An arginine projects from one helix of the target, placing a positive charge beside a strip of alanine, leucine and isoleucine side chains. The target is an MFS transporter from Rhodospirillales, and the sequence shown may be one domain of it. The binder is a three-helix minibinder of 63 residues. All structures and outcomes described here are model predictions, and none comes from experiment.

Target sequence: MSFHRRALLGTALLSAAGPVLAQGFPTQPLRLIPPYPPGGGTDTVARLLLPHLIAQLGQNVVIENRGGAGGSIGAAEVARAPKDGHTMLLDSMGHVVNPTLMPGLPFDYATAFAPITQLTWQPQMLVVPANSPYRTTADLVTAAKARPGTVSYASSGNGTGAHLAMVEFSRLAGIEVTHIPYRGGGPAMTDLVAGNVNCAFASAAAATAHVQGGRLRALGAAGLRRIGALPDVTTLDEQGYRGFDFDEWNGLWTVAGSPAAAVTRLHAAALFALNQPDVRQRLDQIGIVPVGSSPDDFAAFVVAQRDRAARLIRLANITLG

Starting binder sequence: SDETAEERHNRLAKQVFLGLAALLRDEPDNFSEEEKADMRWLMGILVRMFPDPEEQIEIFREV

Folding the sequences together gives this model.
């Protein structure tokens, strides 16, 4: 038996496995639909992943922003797309709120989509310069109450997550603080580390190394879960600011009934993209943590979040009416 | 009515937000600490779903 006959047998086995692995997916350009206007967080994530998704899938991927009605208009478009894996939804918190908030939608969020992965987690924390007199959240609150308007805070701009987080924190704490808006998280972080502003809500991705390196002090995490790299930093929720949660997340779905092989291929491409150095660097710069959970873990996460939102929406609706 | 889907979403989100805020203000003793924490969690989500950043800030200040 010659080497040539063994090579042919090996090629035949690889060829048989090859056609199964390449079972006509993807066979055409894919649609990636963020159900929000261009320029927001889902659009940013989509555009960052795009070149790597194209490279891994071997087909063009086209971003189609479809905003409106809390994301339900874009979700409806994906729900009625072909069940072949070529149309993806890149969604956020609206995906788990809208099913109960908006009865009578022309599709069912619970059954219309196949989960691929959680793409991102966006935790924040309240931080001060390491040389700050504020060693605890209580120190900051006491100072702000004693002299209203004298504690300054940085944000990356008006209406950003850091800005909204401080507005709500100030309401819960009963304090008046002074907003210093910056043109981006980088300049804000630079001034915070230098001590030119008293505090900020900052992304965990941007601030964790500064906290670990002794340039910043973390007073509290801004979500319901502690940040894994900083397990000793309590949440503001744990500190008595009950329900304080400014964490966000993004997820990826395709149309329900799409082939399991398509979901597997899309999941692998998403994980590859999330792990690229340029993607990770950019996500870090804007305070977003890559996740890349399994389809099953993501499915369970979505169900839990939806059920939680549903109970509260129903409670509020009973009271109103 | 002539309410658009966007207007309907924003109205429903605001109604739920204000309903939860009213419960926390007027009937706090009817809820456990865990239930109150869940209410505030959902309020934070709902306000971030409003399209206008200045409305987001204003509604927090009103409650």
């Amino acid at each position: 038996m010659s080497f040539h006959r063994r090579a042919l047998l090996g090629t035949a086995l690889l060829s048989a496995a090859g056609p199964v692995l390449a079972q006509g997916f993807p066979t055409q350009p894919l649609r990636l639909i963020p159900p929000y206007p261009p320029g927001g967080g889902t659009d940013t994530v989509a555009r960052l992943l795009l070149p790597h998704l194209i490279a891994q899938l071997g087909q063009n991927v086209v971003i189609e922003n479809r905003g409106g009605a809390g994301g339900s208009i874009g979700a409806a478009e994906v729900a009625r797309a072909p069940k072949d894996g070529h149309t993806m939804l890149l969604d956020s918190m609206g995906h788990v709120v809208n099913p109960t908030l908006m009865p009578g939608l022309p599709f069912d969020y619970a059954t219309a989509f196949a989960p691929i992965t959680q793409l991102t987690w966006q935790p924040q924390m309240l931080v001060v310069p390491a040389n700050s007199p504020y060693r605890t959240t209580a120190d900051l609150v006491t100072a702000a109450k004693a002299r209203p308007g004298t504690v300054s805070y940085a944000s990356s701009g008006n209406g950003t997550g850091a800005h909204l987080a401080m507005v709500e924190f100030s309401r819960l704490a009963g304090i008046e603080v002074t907003h210093i808006p910056y043109r981006g998280g980088g300049p804000a972080m630079t001034d915070l580390v230098a001590g030119n502003v008293n505090c900020a809500f900052a992304s965990a991705a941007a601030a964790t190394a500064h906290v670990q390196g002794g340039r910043l002090r973390a007073l509290g995490a801004a979500g319901l879960r502690r940040i894994g790299a900083l397990p000793d930093v309590t949440t503001l929720d744990e500190q008595g600011y009950r329900g304080f949660d400014f964490d966000e997340w993004n997820g990826l779905w395709t149309v329900a009934g799409s082939p399991a092989a398509a979901v597997t291929r899309l999941h692998a491409a998403a994980l590859f993209a999330l792990n690229q150095p340029d993607v990770r660097q950019r996500l870090d710069q804007i305070g977003i943590v890559p996740v890349g959970s399994s389809p099953d873990d993501f499915a369970a996460f979505v169900v839990a979040q939806r059920d939680r939102a549903a109970r509260l929406i129903r409670l509020a609706n009973i009271t109103l009416g | 009515s002539d309410e658009t889907a966007e207007e309907r979403h924003n109205r429903l989100a605001k109604q739920v937000f204000l309903g939860l805020a009213a419960l926390l203000r007027d009937e706090p003793d009817n809820f456990s600490e865990e239930e109150k924490a869940d209410m505030r969690w959902l309020m934070g989500i709902l306000v971030r779903m409003f399209p206008d950043p200045e409305e987001q800030i204003e509604i927090f200040r009103e409650v």

The arginine is target R308, which forms a salt bridge with D38 in binder helix 2. Helix 1 runs from the target's A69 loop past L101 to A316, and helix 3 lies against target L164 and V167. Each trial makes substitutions in the working design, the best binder so far, and is compared with it.

## Trial 1

With L20→F in helix 1 and M39→F in helix 2, affinity is estimated to be lower than that of the starting design. F20 keeps target A316 and adds L312, while F39 settles against L312 and L315, which the methionine only grazes. However, binder V16 loses target I313, and binder L23 and F31 both lose L315. The two rings may push their neighbors off this target helix.

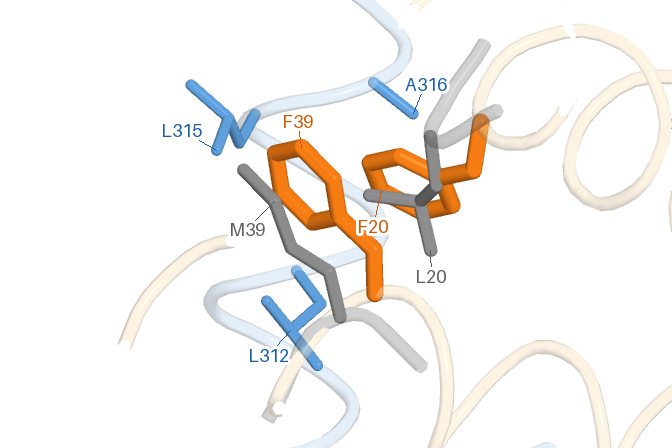
L20→F and M39→F are shown with old side chains in gray, new ones in orange, and target L312, L315 and A316 in blue. Dashes in these pictures mark polar contacts in a single prediction; the discussion ignores those that don't recur across predictions.

## Trial 2

Once L12→M, A37→V and F60→W are made, one in each helix, the binder is predicted to grip the target more loosely. M12 retains target L101 but trades M102 for P103. V37 adds target D237 and G243 to R242, and W60 exchanges target F246 for R171. The new contacts apparently fail to compensate for those given up, although no single substitution can be blamed.

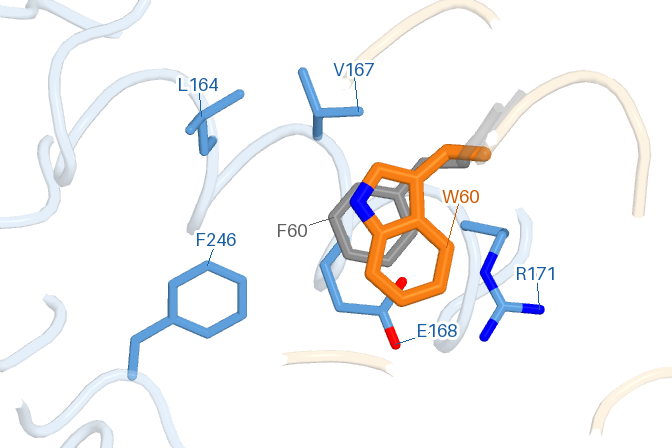
F60→W is shown with target L164, V167, E168, R171 and F246.

## Trial 3

Predicted affinity following E6→D, H9→D and V16→A, all in helix 1, decreases sharply. In the working design, E6 hydrogen-bonds to the backbone of target A69, H9 rests on A69, G70 and M102, and V16 meets L101, I313 and A316. The variant cannot be placed reliably. A partly buried charge at position 9 and less hydrophobic bulk at position 16 are plausible costs.

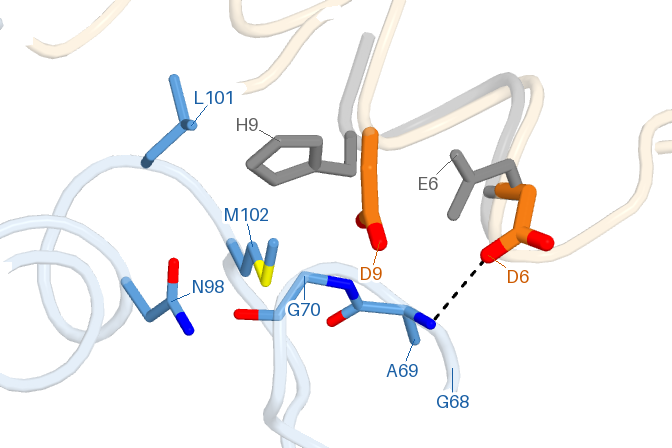
H9→D and E6→D appear near target G68, A69, G70 and M102.

## Trial 4

The variant with H9→V in helix 1 and F60→Y in helix 3 has a lower estimated affinity than the working design. The short, branched valine keeps target A69 and M102 but no longer reaches G70. Y60 stays on target V167 and E168 and, like the earlier tryptophan, swaps F246 for R171. Either change could account for the decline.

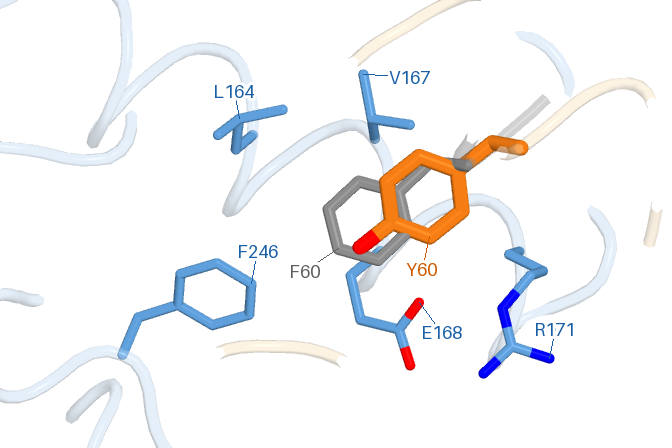
F60→Y is drawn among target L164, V167, E168, R171 and F246.

## Trial 5

With L12→T and L20→I in helix 1, the binder is expected to hold the target less tightly. L12 spans target L101 and M102, whereas the smaller, more polar threonine touches only L101. I20 preserves the contact with target A316. Loss of M102 from position 12 recurs from trial 2, suggesting that this contact matters, though branching at position 20 may also contribute.

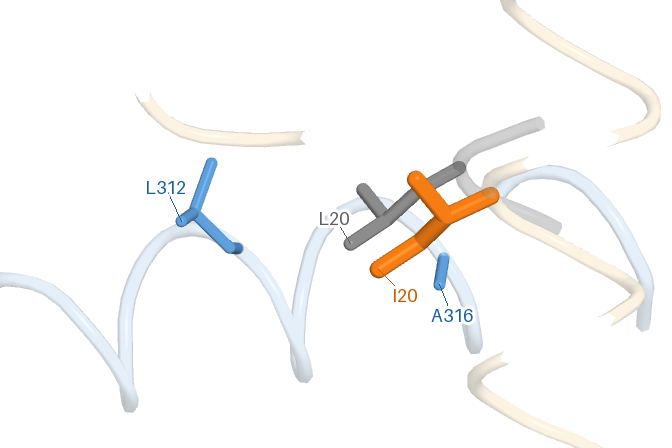
L20→I is shown beside target L312 and A316.

## Trial 6

After L20→R, R40→Q and I57→M, in helices 1, 2 and 3 respectively, computed affinity falls steeply. Beforehand, L20 touches target A316, R40 lies on target L172 near the like-charged R171, and I57 contacts H163 and V167. No dependable bound structure emerges for the variant. Any relief of repulsion at position 40 seems outweighed, perhaps by the charge introduced at the nonpolar contact of position 20.

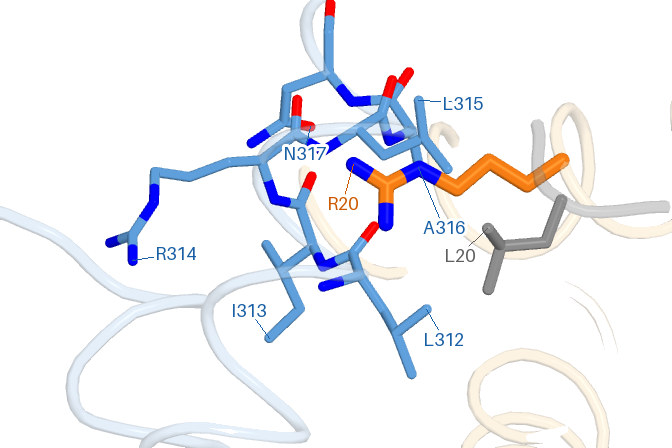
L20→R, with the variant overlaid on the earlier design's pose, is shown against target L312 through N317.

## Trial 7

The variant combining A13→L and L20→F in helix 1 with D38→P in helix 2 is estimated to have far lower affinity. Its binding geometry is uncertain. In the working design, A13 only brushes target L101 and L20 meets A316, while D38 pairs with R308 and leans on L312. Proline cannot form that salt bridge and tends to disrupt helices, making it a likely contributor.

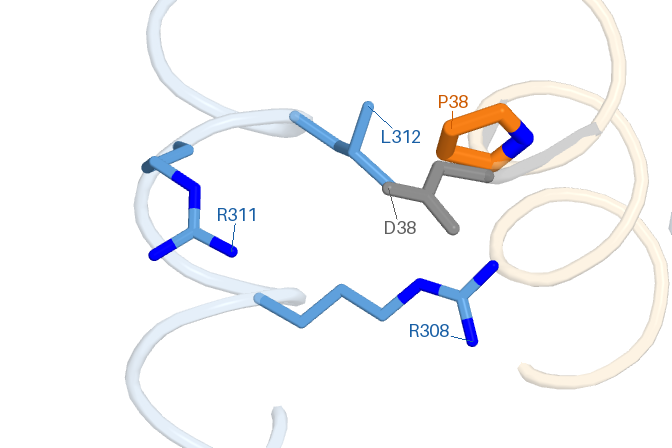
D38→P is shown with target R308, R311 and L312.

## Trial 8

Once H9→I and Q15→I are made in helix 1, with F31→V in the following loop, the modelled grip is much looser. The original H9 sits against the target's A69 loop, Q15 skims L320, and F31 covers L315. The new contacts cannot be assigned with confidence. Isoleucine, branched like the valine of trial 4, may fit position 9 poorly, and V31 may be too short to reach L315.

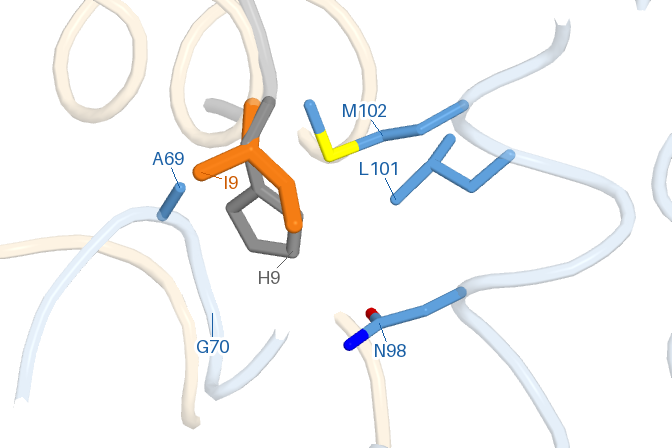
H9→I appears with target A69, G70, N98, L101 and M102.

## Trial 9

Predicted affinity following E6→D and G19→R in helix 1 and F31→Y in the adjoining loop increases, and this variant becomes the working design. G19 has only a glancing contact with target L320, whereas R19 extends along A316, T319 and L320 and hydrogen-bonds to T319. D6 keeps the hydrogen bond to the target A69 backbone and adds G68, and Y31 remains on L315.

The long arginine covers surface that glycine cannot reach, and it also favors a helix more strongly. It is a plausible source of the gain, but the three substitutions are not tested separately.

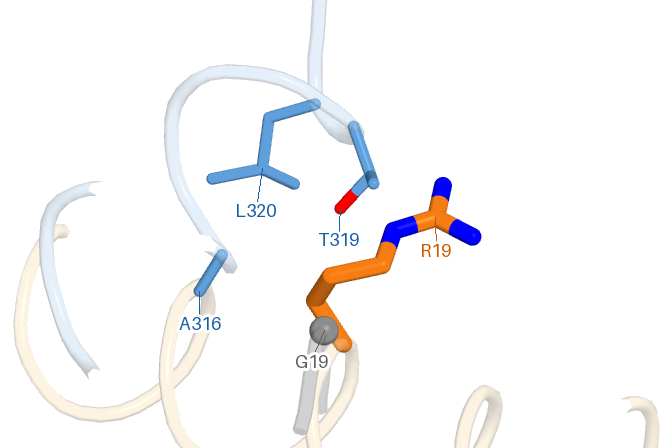
G19→R is shown with target A316, T319 and L320.

## Trial 10

With H9→Q in helix 1 and G44→R in helix 2, affinity is estimated to be higher than that of the working design, and both substitutions are carried forward. Q9 retains the histidine's contacts with target A69, G70 and M102, consistent with its similar reach and polarity. G44 has no persistent partner, but R44 hydrogen-bonds to the backbone of target D245 and D247, lies against F246 and forms a salt bridge with E248.

This acidic segment offers backbone oxygens and negative charge, both suited to arginine, which may explain much of the joint gain. Elsewhere, binder V16 gains target L101, R40 gains E168, A37 shifts from R242 to G243, and R19 loses its contacts with T319.

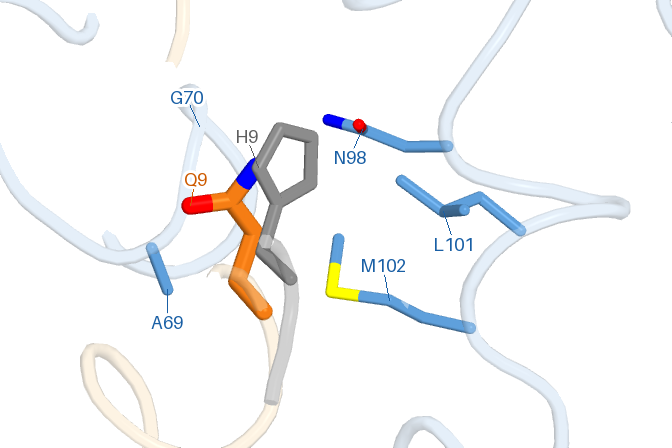
H9→Q is drawn beside target A69, G70, N98, L101 and M102.

## Trial 11

Once V47→L is made in helix 2 and F50→M in the next loop, the binder is predicted to grip about as tightly as the working design. Both valine and leucine contact target L164, and neither residue at position 50 engages the target consistently. Binder M39 picks up target L312 without evident benefit. The substitutions are not retained.

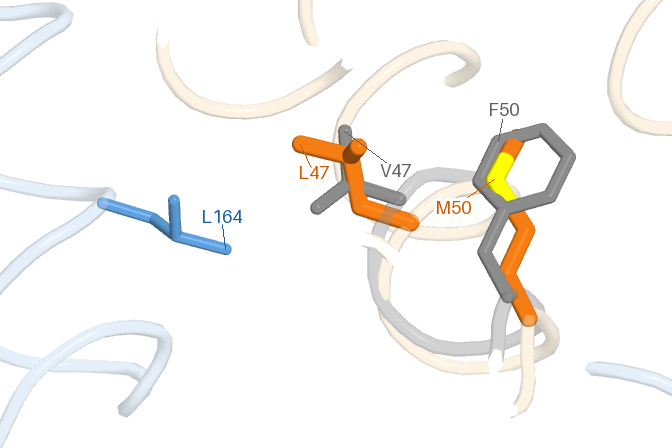
V47→L and F50→M are shown with target L164.

## Trial 12

Computed affinity following D29→A and N30→R, in the loop between helices 1 and 2, is maintained. Neither position has a stable target contact before or after substitution, which probably explains why the shift toward positive charge matters so little. The working design is unchanged.

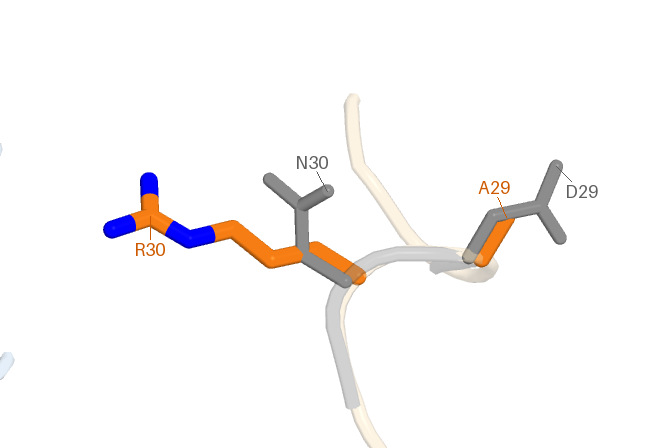
D29→A and N30→R are shown with no target residue close enough to draw.

## Trial 13

The variant with F50→M in the second loop and Q56→H in helix 3 has an estimated affinity close to that of the working design and is not adopted. Q56 touches target L164 in the starting design but has no lasting contact by this stage, and histidine establishes none. Position 50 again stays disengaged.

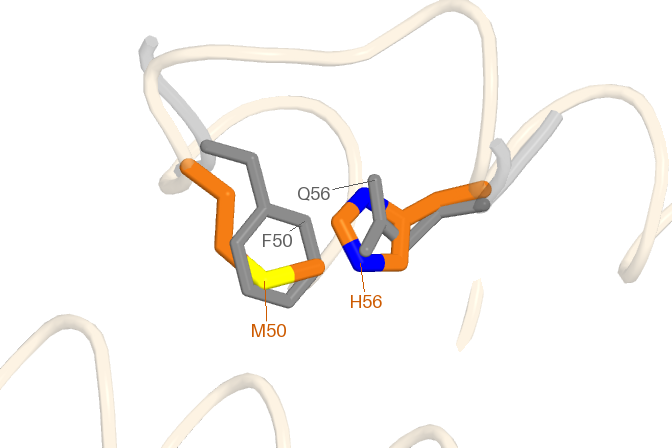
F50→M and Q56→H appear without any target residue in drawing range.

## Trial 14

With the loop substitutions N30→R and F50→M joined to V47→L in helix 2, the expected grip is about the same. L47 keeps target L164, and the loop positions still lack steady partners. Regrouping these substitutions reveals no combined benefit, so the working design stands.

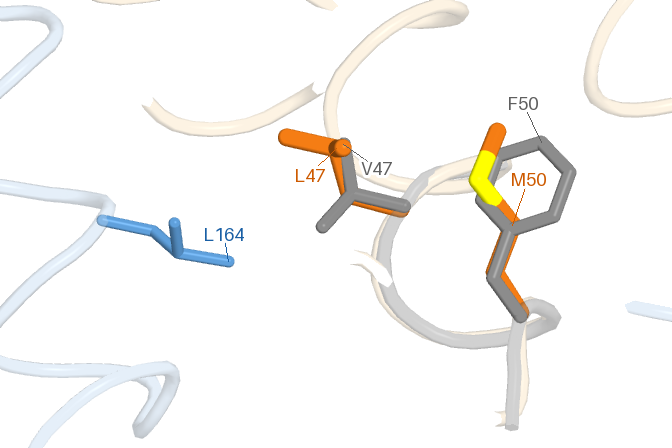
V47→L and F50→M are drawn with target L164.

## Trial 15

After L20→D in helix 1, Y31→F in the first loop and R61→L in helix 3, predicted affinity drops greatly. In the working design, L20 meets target A316, Y31 meets L315, and R61 rests on V167 while its backbone hydrogen-bonds to R171. The variant has no trustworthy placement. Phenylalanine at position 31 already contacts L315 in the starting design, so the carboxylate at position 20 is a likelier cause, though L61 cannot be excluded.

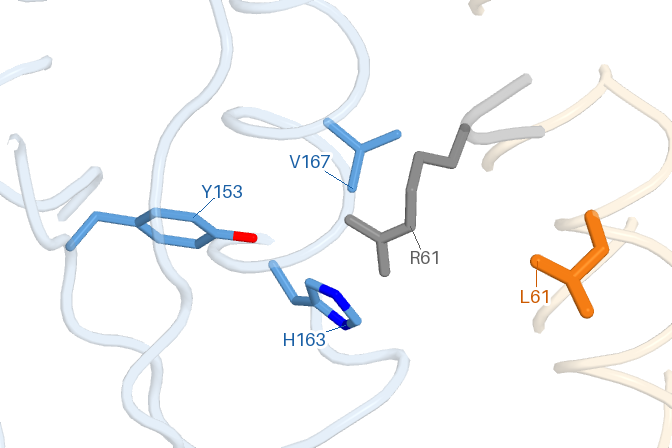
R61→L, with the variant superimposed on the earlier design's pose, is shown near target Y153, H163 and V167.

## Trial 16

With A5→N in helix 1 and D38→R in helix 2, affinity is estimated to be far below that of the working design. Position 5 remains marginal, grazing target A69 and M102 instead of A69 and I73, and binder Q9 gains target L101. R38 still touches target L312, but the salt bridge to R308 gives way to two neighboring positive charges. That reversal is the most probable cause of the loss.

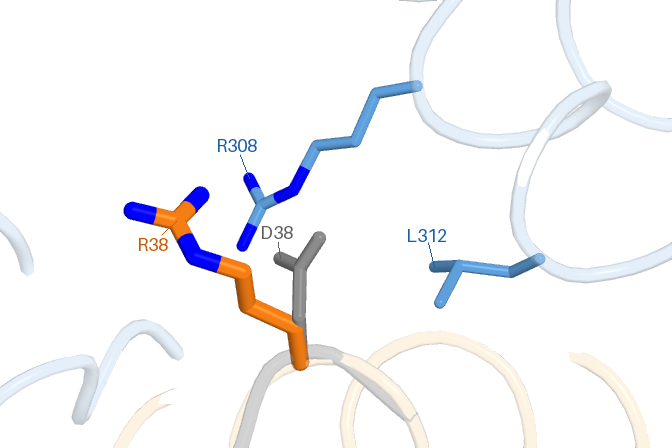
D38→R is shown beside target R308 and L312.

## Trial 17

Once L20→R is made in helix 1 and L42→E in helix 2, the binder is predicted to hold the target far more weakly. L20 normally contacts target A316, and L42 nestles among V97, L312 and I313. The variant's bound arrangement is unresolved. Both substitutions bring charge to nonpolar surfaces, where shedding water would presumably be costly.

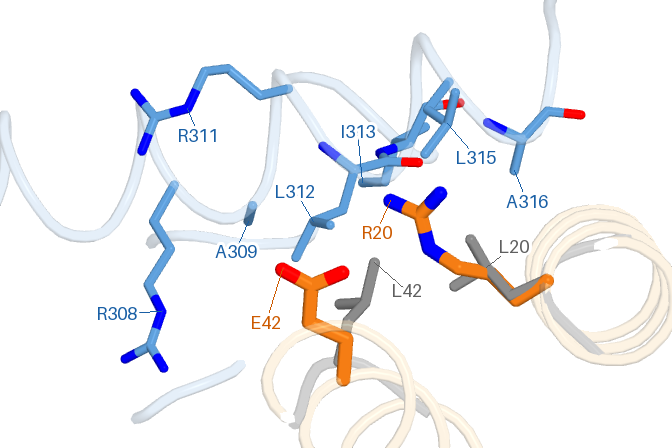
L42→E and L20→R, with the variant laid over the earlier design's pose, appear near target R308, L312, I313 and A316.

## What the predictions favor

The best design overall comes from trial 10. It carries E6→D, H9→Q, G19→R, F31→Y and G44→R, and its predicted binding is far better than that of the starting design.

Final binder sequence: SDETADERQNRLAKQVFLRLAALLRDEPDNYSEEEKADMRWLMRILVRMFPDPEEQIEIFREV

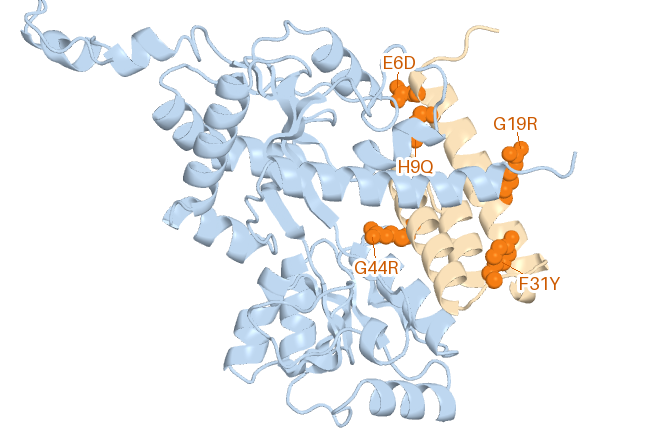
The final complex is shown with the target in pale blue, the binder in pale orange and side chains that differ from the start as orange spheres.

The predictions favor a hydrophobic core, with binder L12 and V16 on target L101, L20 on A316, W41 and L42 around L312, I45 on M93, and M49 on V97. An aromatic residue at binder position 31 suits target L315, and phenylalanine at position 60 suits L164 and V167. W41, I45 and M49 are never varied, so their roles rest on modelled contacts alone.

Around this core, the favored binder matches the target's charges, with aspartate at position 38 for R308 and arginines at 44 and 48 for E248. Aspartate at 6 and glutamine at 9 fit the target's A69 loop. Both improvements include replacing a helical glycine with an arginine that reaches the target, and in the final model binder R19 lies on A316 and hydrogen-bonds to N317.

The predictions disfavor charge at binder positions 20 and 42, arginine or proline at 38, aspartate, valine or isoleucine at 9, and larger rings at 60. Every variant replacing L12 or L20 also fares worse. Because the substitutions come in groups, these assignments remain inferences. Those tried at 29, 30, 47, 50 and 56 change little, so the predictions favor preserving the hydrophobic core and extending polar contacts along its edges.